The target was a Streptomyces protein of the nuclear transport factor 2 family, possibly a single domain of it. Its site was a largely hydrophobic surface of strands and helices, bordered by loops carrying several acidic residues.

Target sequence: MKPTHEDTVEIARVLALWGHIMDDRELGRLGEVLTEDAEWDGSVFGFEPVVGLESIASVLGADGHASAHHTTNIVVSEGPGDEARVRSKALGVVDGGTVVSVAYADDLRRTADGWRISKRVIQVK

Starting nanobody: QVQLVESGGGLVQAGGSLRLSCAASGFISDPKAVAWYRQAPGKEREWVAAIIIVLGLKKYADSVKGRFTISRDNAKNTVYLQMNSLKPEDTAVYYCYVMADRQYWGQGTQVTVSA

In silico complex, binder last:
Amino acid sequence: MKPTHEDTVEIARVLALWGHIMDDRELGRLGEVLTEDAEWDGSVFGFEPVVGLESIASVLGADGHASAHHTTNIVVSEGPGDEARVRSKALGVVDGGTVVSVAYADDLRRTADGWRISKRVIQVK
Amino acid sequence: QVQLVESGGGLVQAGGSLRLSCAASGFISDPKAVAWYRQAPGKEREWVAAIIIVLGLKKYADSVKGRFTISRDNAKNTVYLQMNSLKPEDTAVYYCYVMADRQYWGQGTQVTVSA
């Protein structure tokens, strides 16, 4: 589908909300940003793909270093069916002031409750 | 030029503990993840524990979960692996790994757990 300006604003909100959910460790809210059948692909870090809201929440619930997630460089484009394709960057600031980064290649689906990530592929620069 | 140097390996009896350290000899830009891998004789190198720094996540292999703890010193760019309740099957060469501008591997430290 070809996203409207309103779709682009809502998609950006969903991507930003992901960062807040992660930083605040509010994993019970992942259904606000993910579809129930979402795929999370961390294969760049050696993970097998993770499918489903509960399984993704379990992986993301693992303890780690403190981080502050900032979603940037959001580009929304036409995707197949009821989906849009989204490219973005994530900057993290961790303990000791270290800055780290990844890129995301996302598919977002328009649902009755708004836009949700249906697939997130983590990429390195 | 930058090298990873592991330390803290050795011989220990089953049920004992060891703490491995990994330090970088210089600056590493954008360290996205750090990890420990291990390789037993005649086996492929396997993942043990990781911190995905950019995501704020820790992950452990099922075989070590609850016994090993990965950590990172915020100021010194040093990674640790605390290994408790060691078993003979934990015997291996342990390697430090950093994913950043490229992949960095240490040369390894031997851990031997006797029955």

Numbering runs sequentially along each chain, without an antibody scheme. All structures and binding verdicts came from computation, not measurement.

At the start, the binder's CDR1 lay along the target strand bearing Val100 and Ser101, CDR2 reached the target's Trp40, Phe45 and Phe47, and CDR3 touched Phe45. Each round made substitutions in the parent sequence, the best design up to that point.

## Round 1: L55I/G56R

The L55I/G56R variant was predicted to bind less tightly than the parent sequence and was set aside. In CDR2, Leu55 had rested on the target's Trp40, while Gly56 had grazed the target loop from Ala62 to His65. The variant had no reliable pose, so neither the branching of isoleucine nor the bulk and charge of arginine could be singled out.

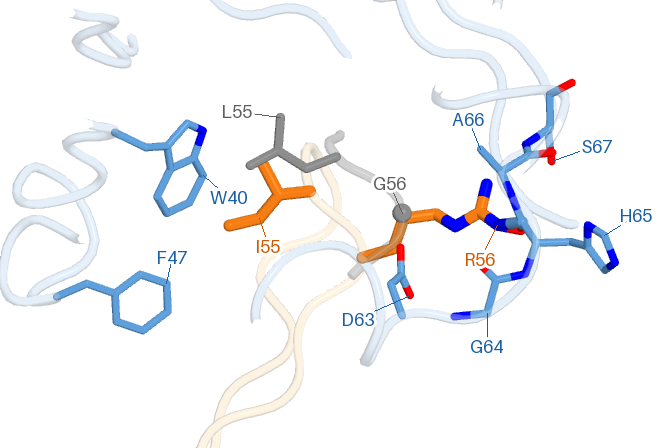
L55I/G56R near the target's Trp40 and Asp63 to Ser67, with old side chains gray, new ones orange and target residues blue. Only one of the repeated predictions is pictured each time, with dashes for its possible hydrogen bonds; a bond that most other predictions lack is treated as absent in the text.

## Round 2: K32R/V54R

The K32R/V54R variant looked like a worse binder in the predictions and was dropped. Lys32 in CDR1 had hydrogen-bonded to the target's Ser101, and Val54 in CDR2 had contacted the target's Val100 and Val102. No trustworthy pose emerged. Burying a charge against those valines may have been costly, though that was not tested separately.

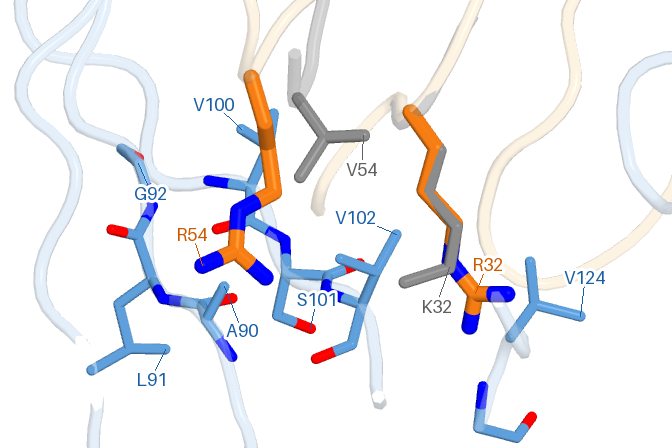
K32R/V54R laid onto the earlier pose, near the target's Ala90 to Gly92 and Val100 to Val102.

## Round 3: D30N/M99L

D30N/M99L destabilized the modelled complex and was not kept. In CDR3, leucine preserved methionine's contact with the target's Phe45. In CDR1, Asn30 retained the hydrogen bond to the backbone of the target's Ser101 but lost the one to its side chain, and the binder's Lys32 lost both of its bonds to that serine. This thinner polar network was a plausible cause.

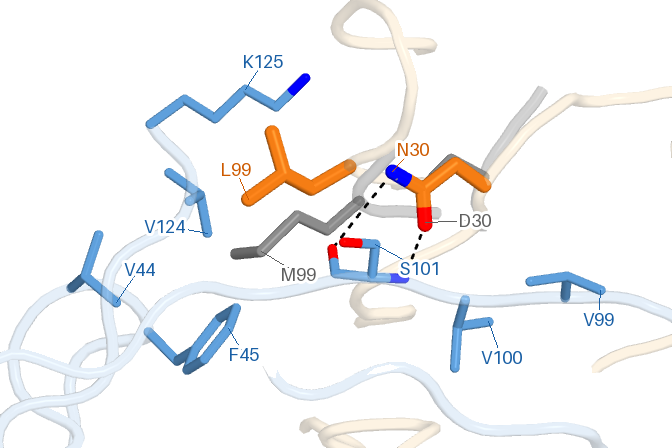
D30N/M99L with the target's Phe45, Val100 and Ser101.

## Round 4: P31I/M99N

The P31I/M99N variant was predicted to bind far less tightly than the parent sequence and was discarded. Pro31 in CDR1 had sat against the target's Thr98 and Val100, and the binder's Met99 against Phe45. Losing proline's rigidity or putting a polar amide beside an aromatic ring could each have hurt, but there was no dependable pose to examine.

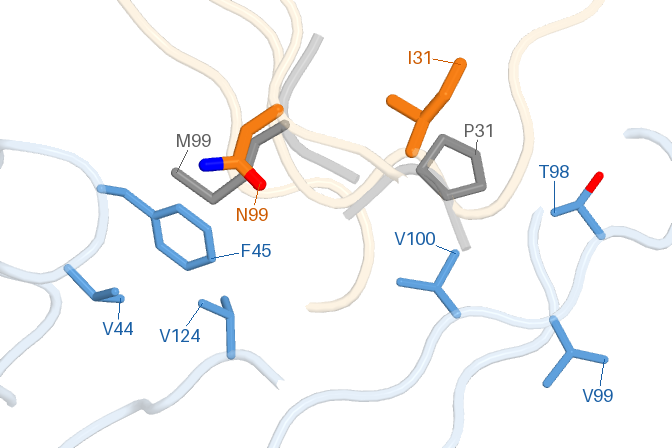
P31I/M99N near the target's Phe45, Thr98 and Val100.

## Round 5: V54Y/L57W

The V54Y/L57W variant looked like a better binder in the predictions and became the parent sequence. The pose shifted as both CDR2 positions reached further. Tyr54 kept valine's partners, added the target's His69, Ala90 to Gly92 and Tyr104, and formed hydrogen bonds with Ala66, His69 and His70. Where Leu57 had met only the target's Leu60, Trp57 lay against its Trp40, Phe47, Val50, Val59 and Ile122, among others. The larger side chains probably filled vacant hydrophobic space, although their contributions could not be separated.

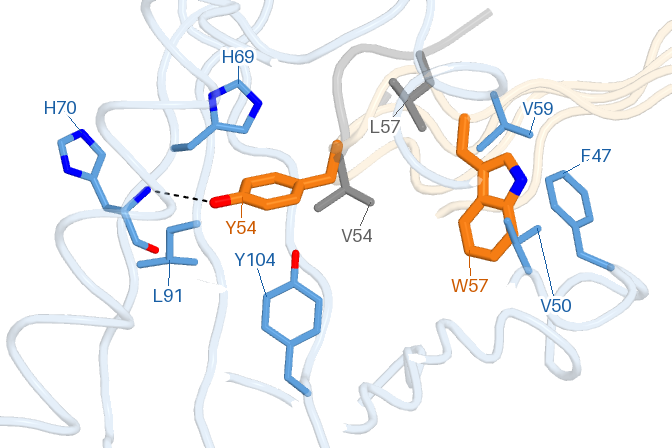
V54Y/L57W with the target's Phe47, Val50, Val59, His69, Leu91 and Tyr104.

## Round 6: Y54M/K59Q

Y54M/K59Q stabilized the modelled complex and was carried forward. Met54 gave up the target's Tyr104 and His70 but kept the other strand contacts and the backbone bonds to Ala66 and His69, suggesting that a flexible nonpolar chain could replace the ring. In CDR2, Lys59 had bonded to the backbone of the target's Gly46; Gln59 bonded to that of Glu48 while staying against Phe47. Either substitution could have supplied the gain.

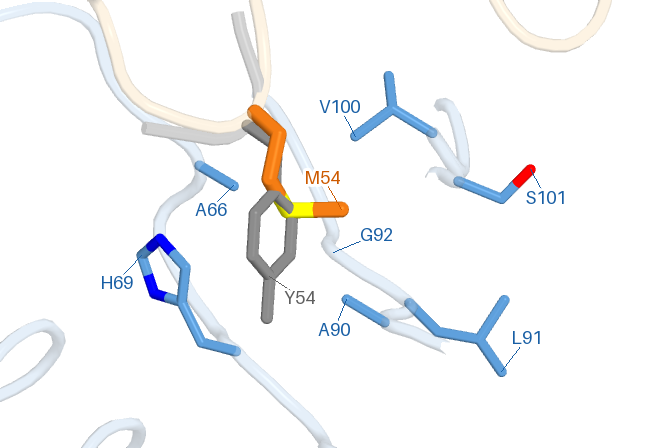
Y54M with the target's Ala66, His69, Ala90 to Gly92 and Val100.

## Round 7: I53V/K58R

The I53V/K58R variant was predicted to bind about as tightly as the parent sequence, which stayed in place. Both CDR2 residues had been only marginally engaged. Val53 now contacted the target's Val100 and Arg58 bonded to the backbone of its Asp63, while the binder's Pro31 slipped off Val100. These small exchanges apparently offered no net benefit.

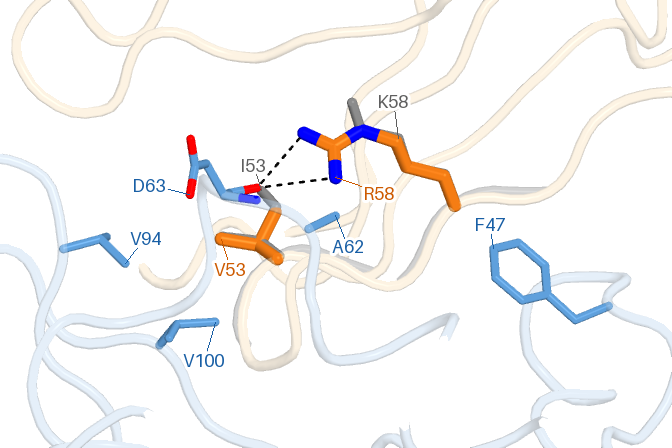
I53V/K58R near the target's Asp63, Val94 and Val100.

## Round 8: D30Y/I52V

The D30Y/I52V variant looked like a worse binder in the predictions and was dropped. In CDR2, Val52 touched the target's Phe45 and Phe47 as isoleucine had, with less bulk. Tyr30 abandoned aspartate's bonds to the target's Ser101 for one to Asp95, and the binder's Pro31 lost its contacts. Dislodging CDR1 from the strand may have outweighed the new bond.

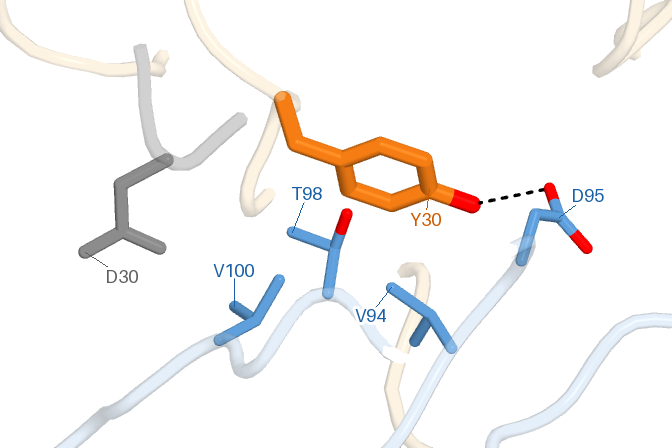
D30Y with the old binder laid onto the new pose, beside the target's Val94, Asp95, Thr98 and Val100.

## Round 9: I52F

I52F stabilized the modelled complex, giving a new parent sequence. Phe52 kept isoleucine's contacts with the target's Phe45 and Phe47 and extended to its Val102 and Ile122. The binder's framework Trp47 also gained a hydrogen bond to the Phe45 backbone. Fuller packing of this hydrophobic cluster probably explained the gain, which came even though the binder's Asp30 and Lys32 lost their bonds to the side chain of the target's Ser101.

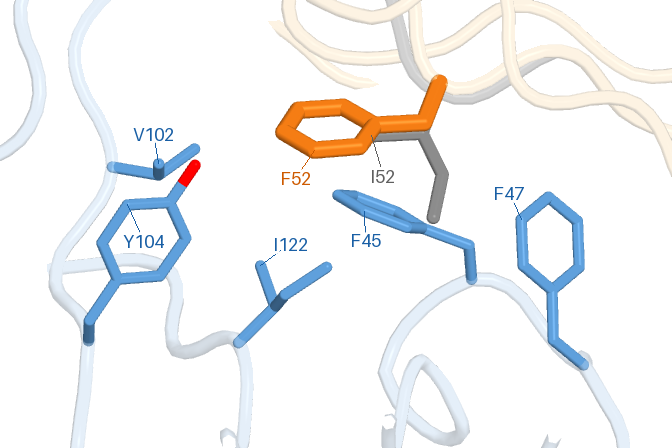
I52F among the target's Phe45, Phe47, Val102 and Ile122.

## Round 10: M54F/L55T

The M54F/L55T variant was predicted to bind less tightly than the parent sequence and was not retained. Phe54 preserved methionine's contacts and added the target's Trp18. Leu55 had touched the target's Trp18, Trp40 and Leu60; Thr55 exchanged Trp40 for Met22. A small polar residue may have suited these greasy neighbors poorly, but the binder's Phe52 also lost the target's Phe47, and the ring at position 54 could have contributed.

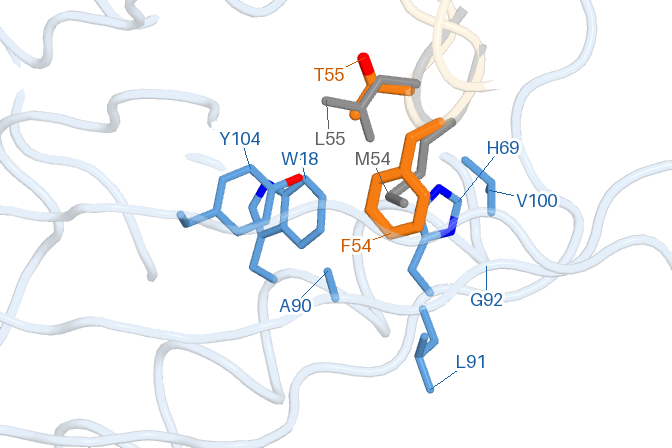
M54F/L55T with the target's Trp18, His69, Ala90 to Gly92 and Val100.

## Round 11: I53V

In the predictions, the I53V variant looked like neither a better nor a worse binder, so Ile53 remained. Isoleucine had leaned on the target's Val94, which valine only brushed. That contact appeared to be worth little, in keeping with round 7.

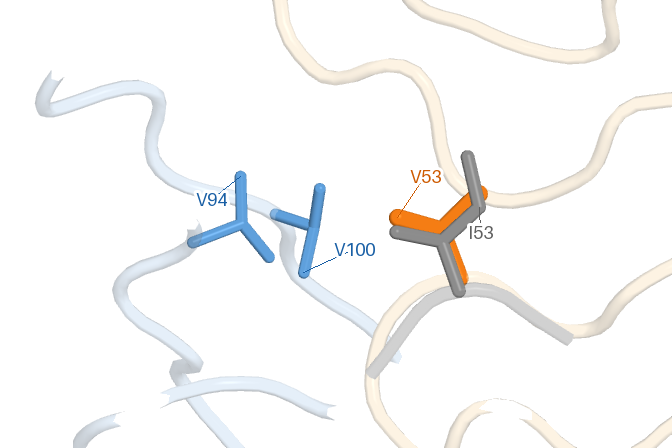
I53V beside the target's Val94 and Val100.

## Round 12: P31I/W57Y

P31I/W57Y destabilized the modelled complex and was set aside. Ile31 lost proline's contact with the target's Thr98 and scarcely reached Val100. Tyr57 held the target's Phe47, Val50 and Val59 but lost Trp40, Gly42 and Ile122, suggesting that one ring could not span the space tryptophan had filled. Both losses may have counted, and restored CDR1 bonds to the target's Ser101 did not make up for them.

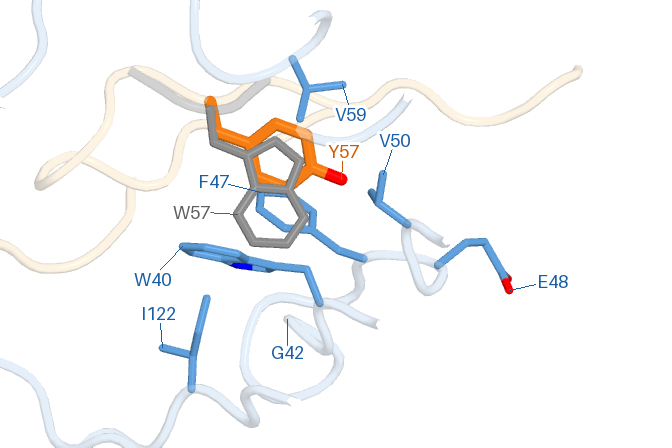
W57Y with the target's Trp40, Gly42, Phe47, Val50, Val59 and Ile122.

## Round 13: W57F/Q59V

The W57F/Q59V variant was predicted to bind far less tightly than the parent sequence and was discarded. Phe57 gained the target's Leu60 but lost Gly42 and Ile122. Valine at binder position 59 still met the target's Phe47 but had no amide to bond with the Glu48 backbone. The binder's Trp47 also lost its bond to the target's Phe45. Reduced packing and missing hydrogen bonds may have acted together.

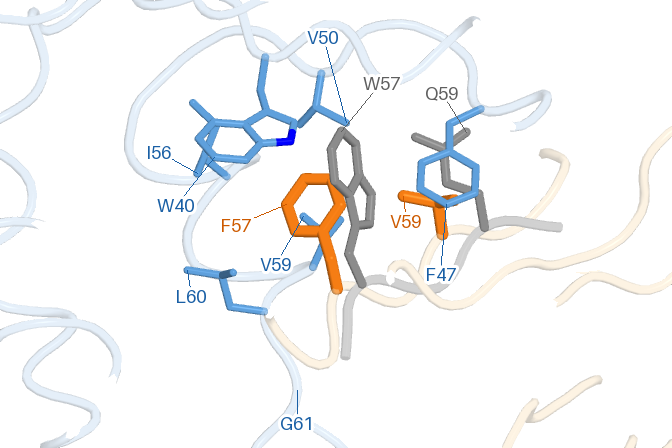
W57F/Q59V with the target's Trp40, Phe47, Val50, Val59 and Leu60.

## Round 14: M54K/W57I

The M54K/W57I variant looked like a far worse binder in the predictions and was dropped. It altered the two most extensively packed binder residues and yielded no credible pose. Lysine would have brought a charge against the target's nonpolar Ala90, Val100 and Val102, while isoleucine offered much less surface than tryptophan. Either could have unseated CDR2.

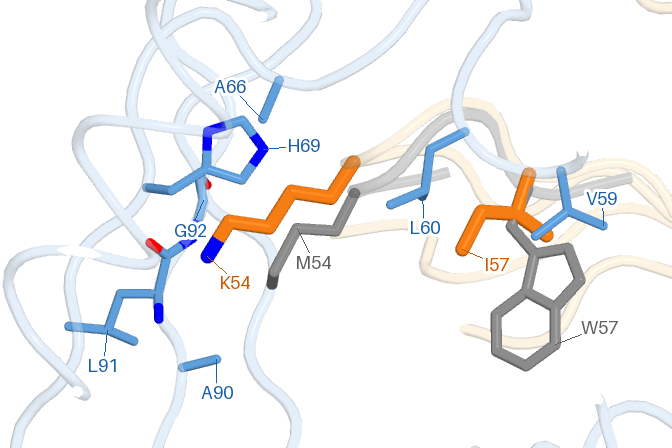
M54K/W57I laid onto the earlier pose, near the target's Val59, Leu60, His69 and Ala90 to Gly92.

## Round 15: Q59K

Q59K strongly destabilized the modelled complex, so Gln59 stayed. The restored lysine touched the target's Phe47 and Glu48 but lacked glutamine's bond to the Glu48 backbone, and formed no salt bridge in its place. As in round 13, the binder's Trp47 lost its bond to the target's Phe45. This single substitution showed that glutamine mattered in this background, perhaps by securing the neighboring contacts as well as its own.

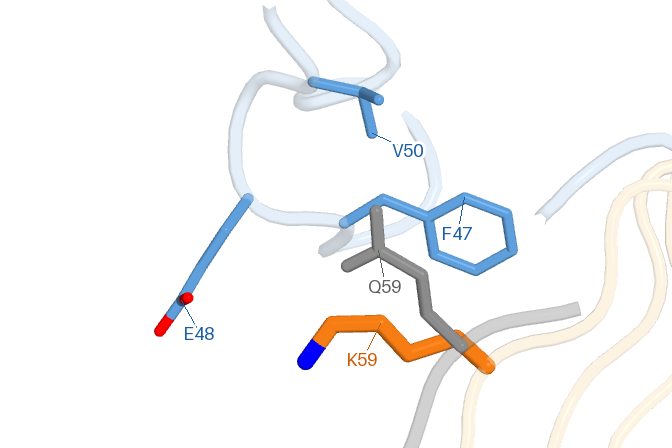
Q59K with the target's Phe47, Glu48 and Val50.

## Round 16: G56L

The G56L variant was predicted to bind about as tightly as the parent sequence, which was retained. Like glycine, Leu56 only skimmed the target's Val59 and His65. The position evidently had room for a side chain but gave leucine little to hold.

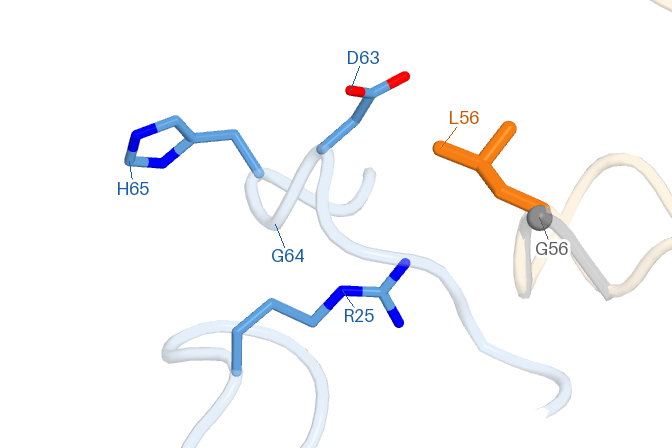
G56L near the target's Arg25, Asp63, Gly64 and His65.

## The resulting design

The best design was the round 9 variant, carrying I52F/V54M/L57W/K59Q, all in CDR2. Its interface was modelled with confidence, and it was predicted to bind far better than the starting nanobody.

Final sequence: QVQLVESGGGLVQAGGSLRLSCAASGFISDPKAVAWYRQAPGKEREWVAAIFIMLGWKQYADSVKGRFTISRDNAKNTVYLQMNSLKPEDTAVYYCYVMADRQYWGQGTQVTVSA

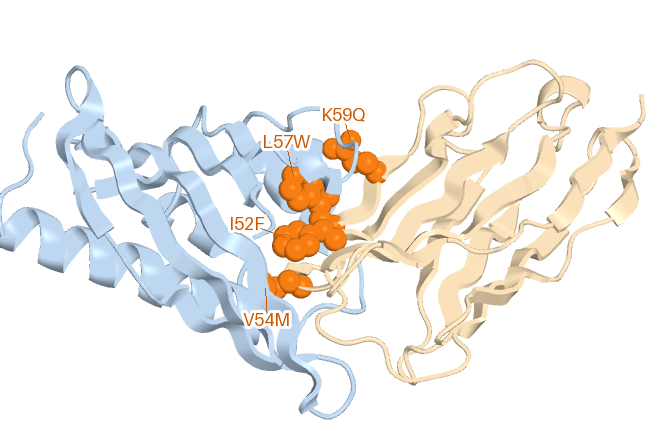
The final complex, with the target pale blue, the binder pale orange and side chains that differ from the start as orange spheres.

## What the target wanted

The predictions favored a CDR2 that filled the hydrophobic site and secured its edge with backbone hydrogen bonds. The clearest evidence came from single substitutions: phenylalanine at binder position 52, among the target's Phe45, Phe47, Val102 and Ile122, and glutamine at 59, bonded to the target's Glu48 backbone. Paired substitutions pointed to tryptophan at 57, spanning the target's Trp40, Phe47 and Ile122, and to a long uncharged side chain at 54, against its Ala90 to Gly92, with methionine in the best design.

Supporting contacts came from the binder's Leu55 on the target's Trp18 and Trp40, its Asp30, Pro31 and Lys32 along the Ser101 strand, and its Met99 on Phe45. Every variant that altered one of these fared worse, although always alongside a second substitution. Positions 53, 56 and probably 58 tolerated change without gain.

The predictions argued against lysine at 59 and, less conclusively, against valine there, a positive charge at 54, anything smaller than tryptophan at 57, and isoleucine or threonine at 55.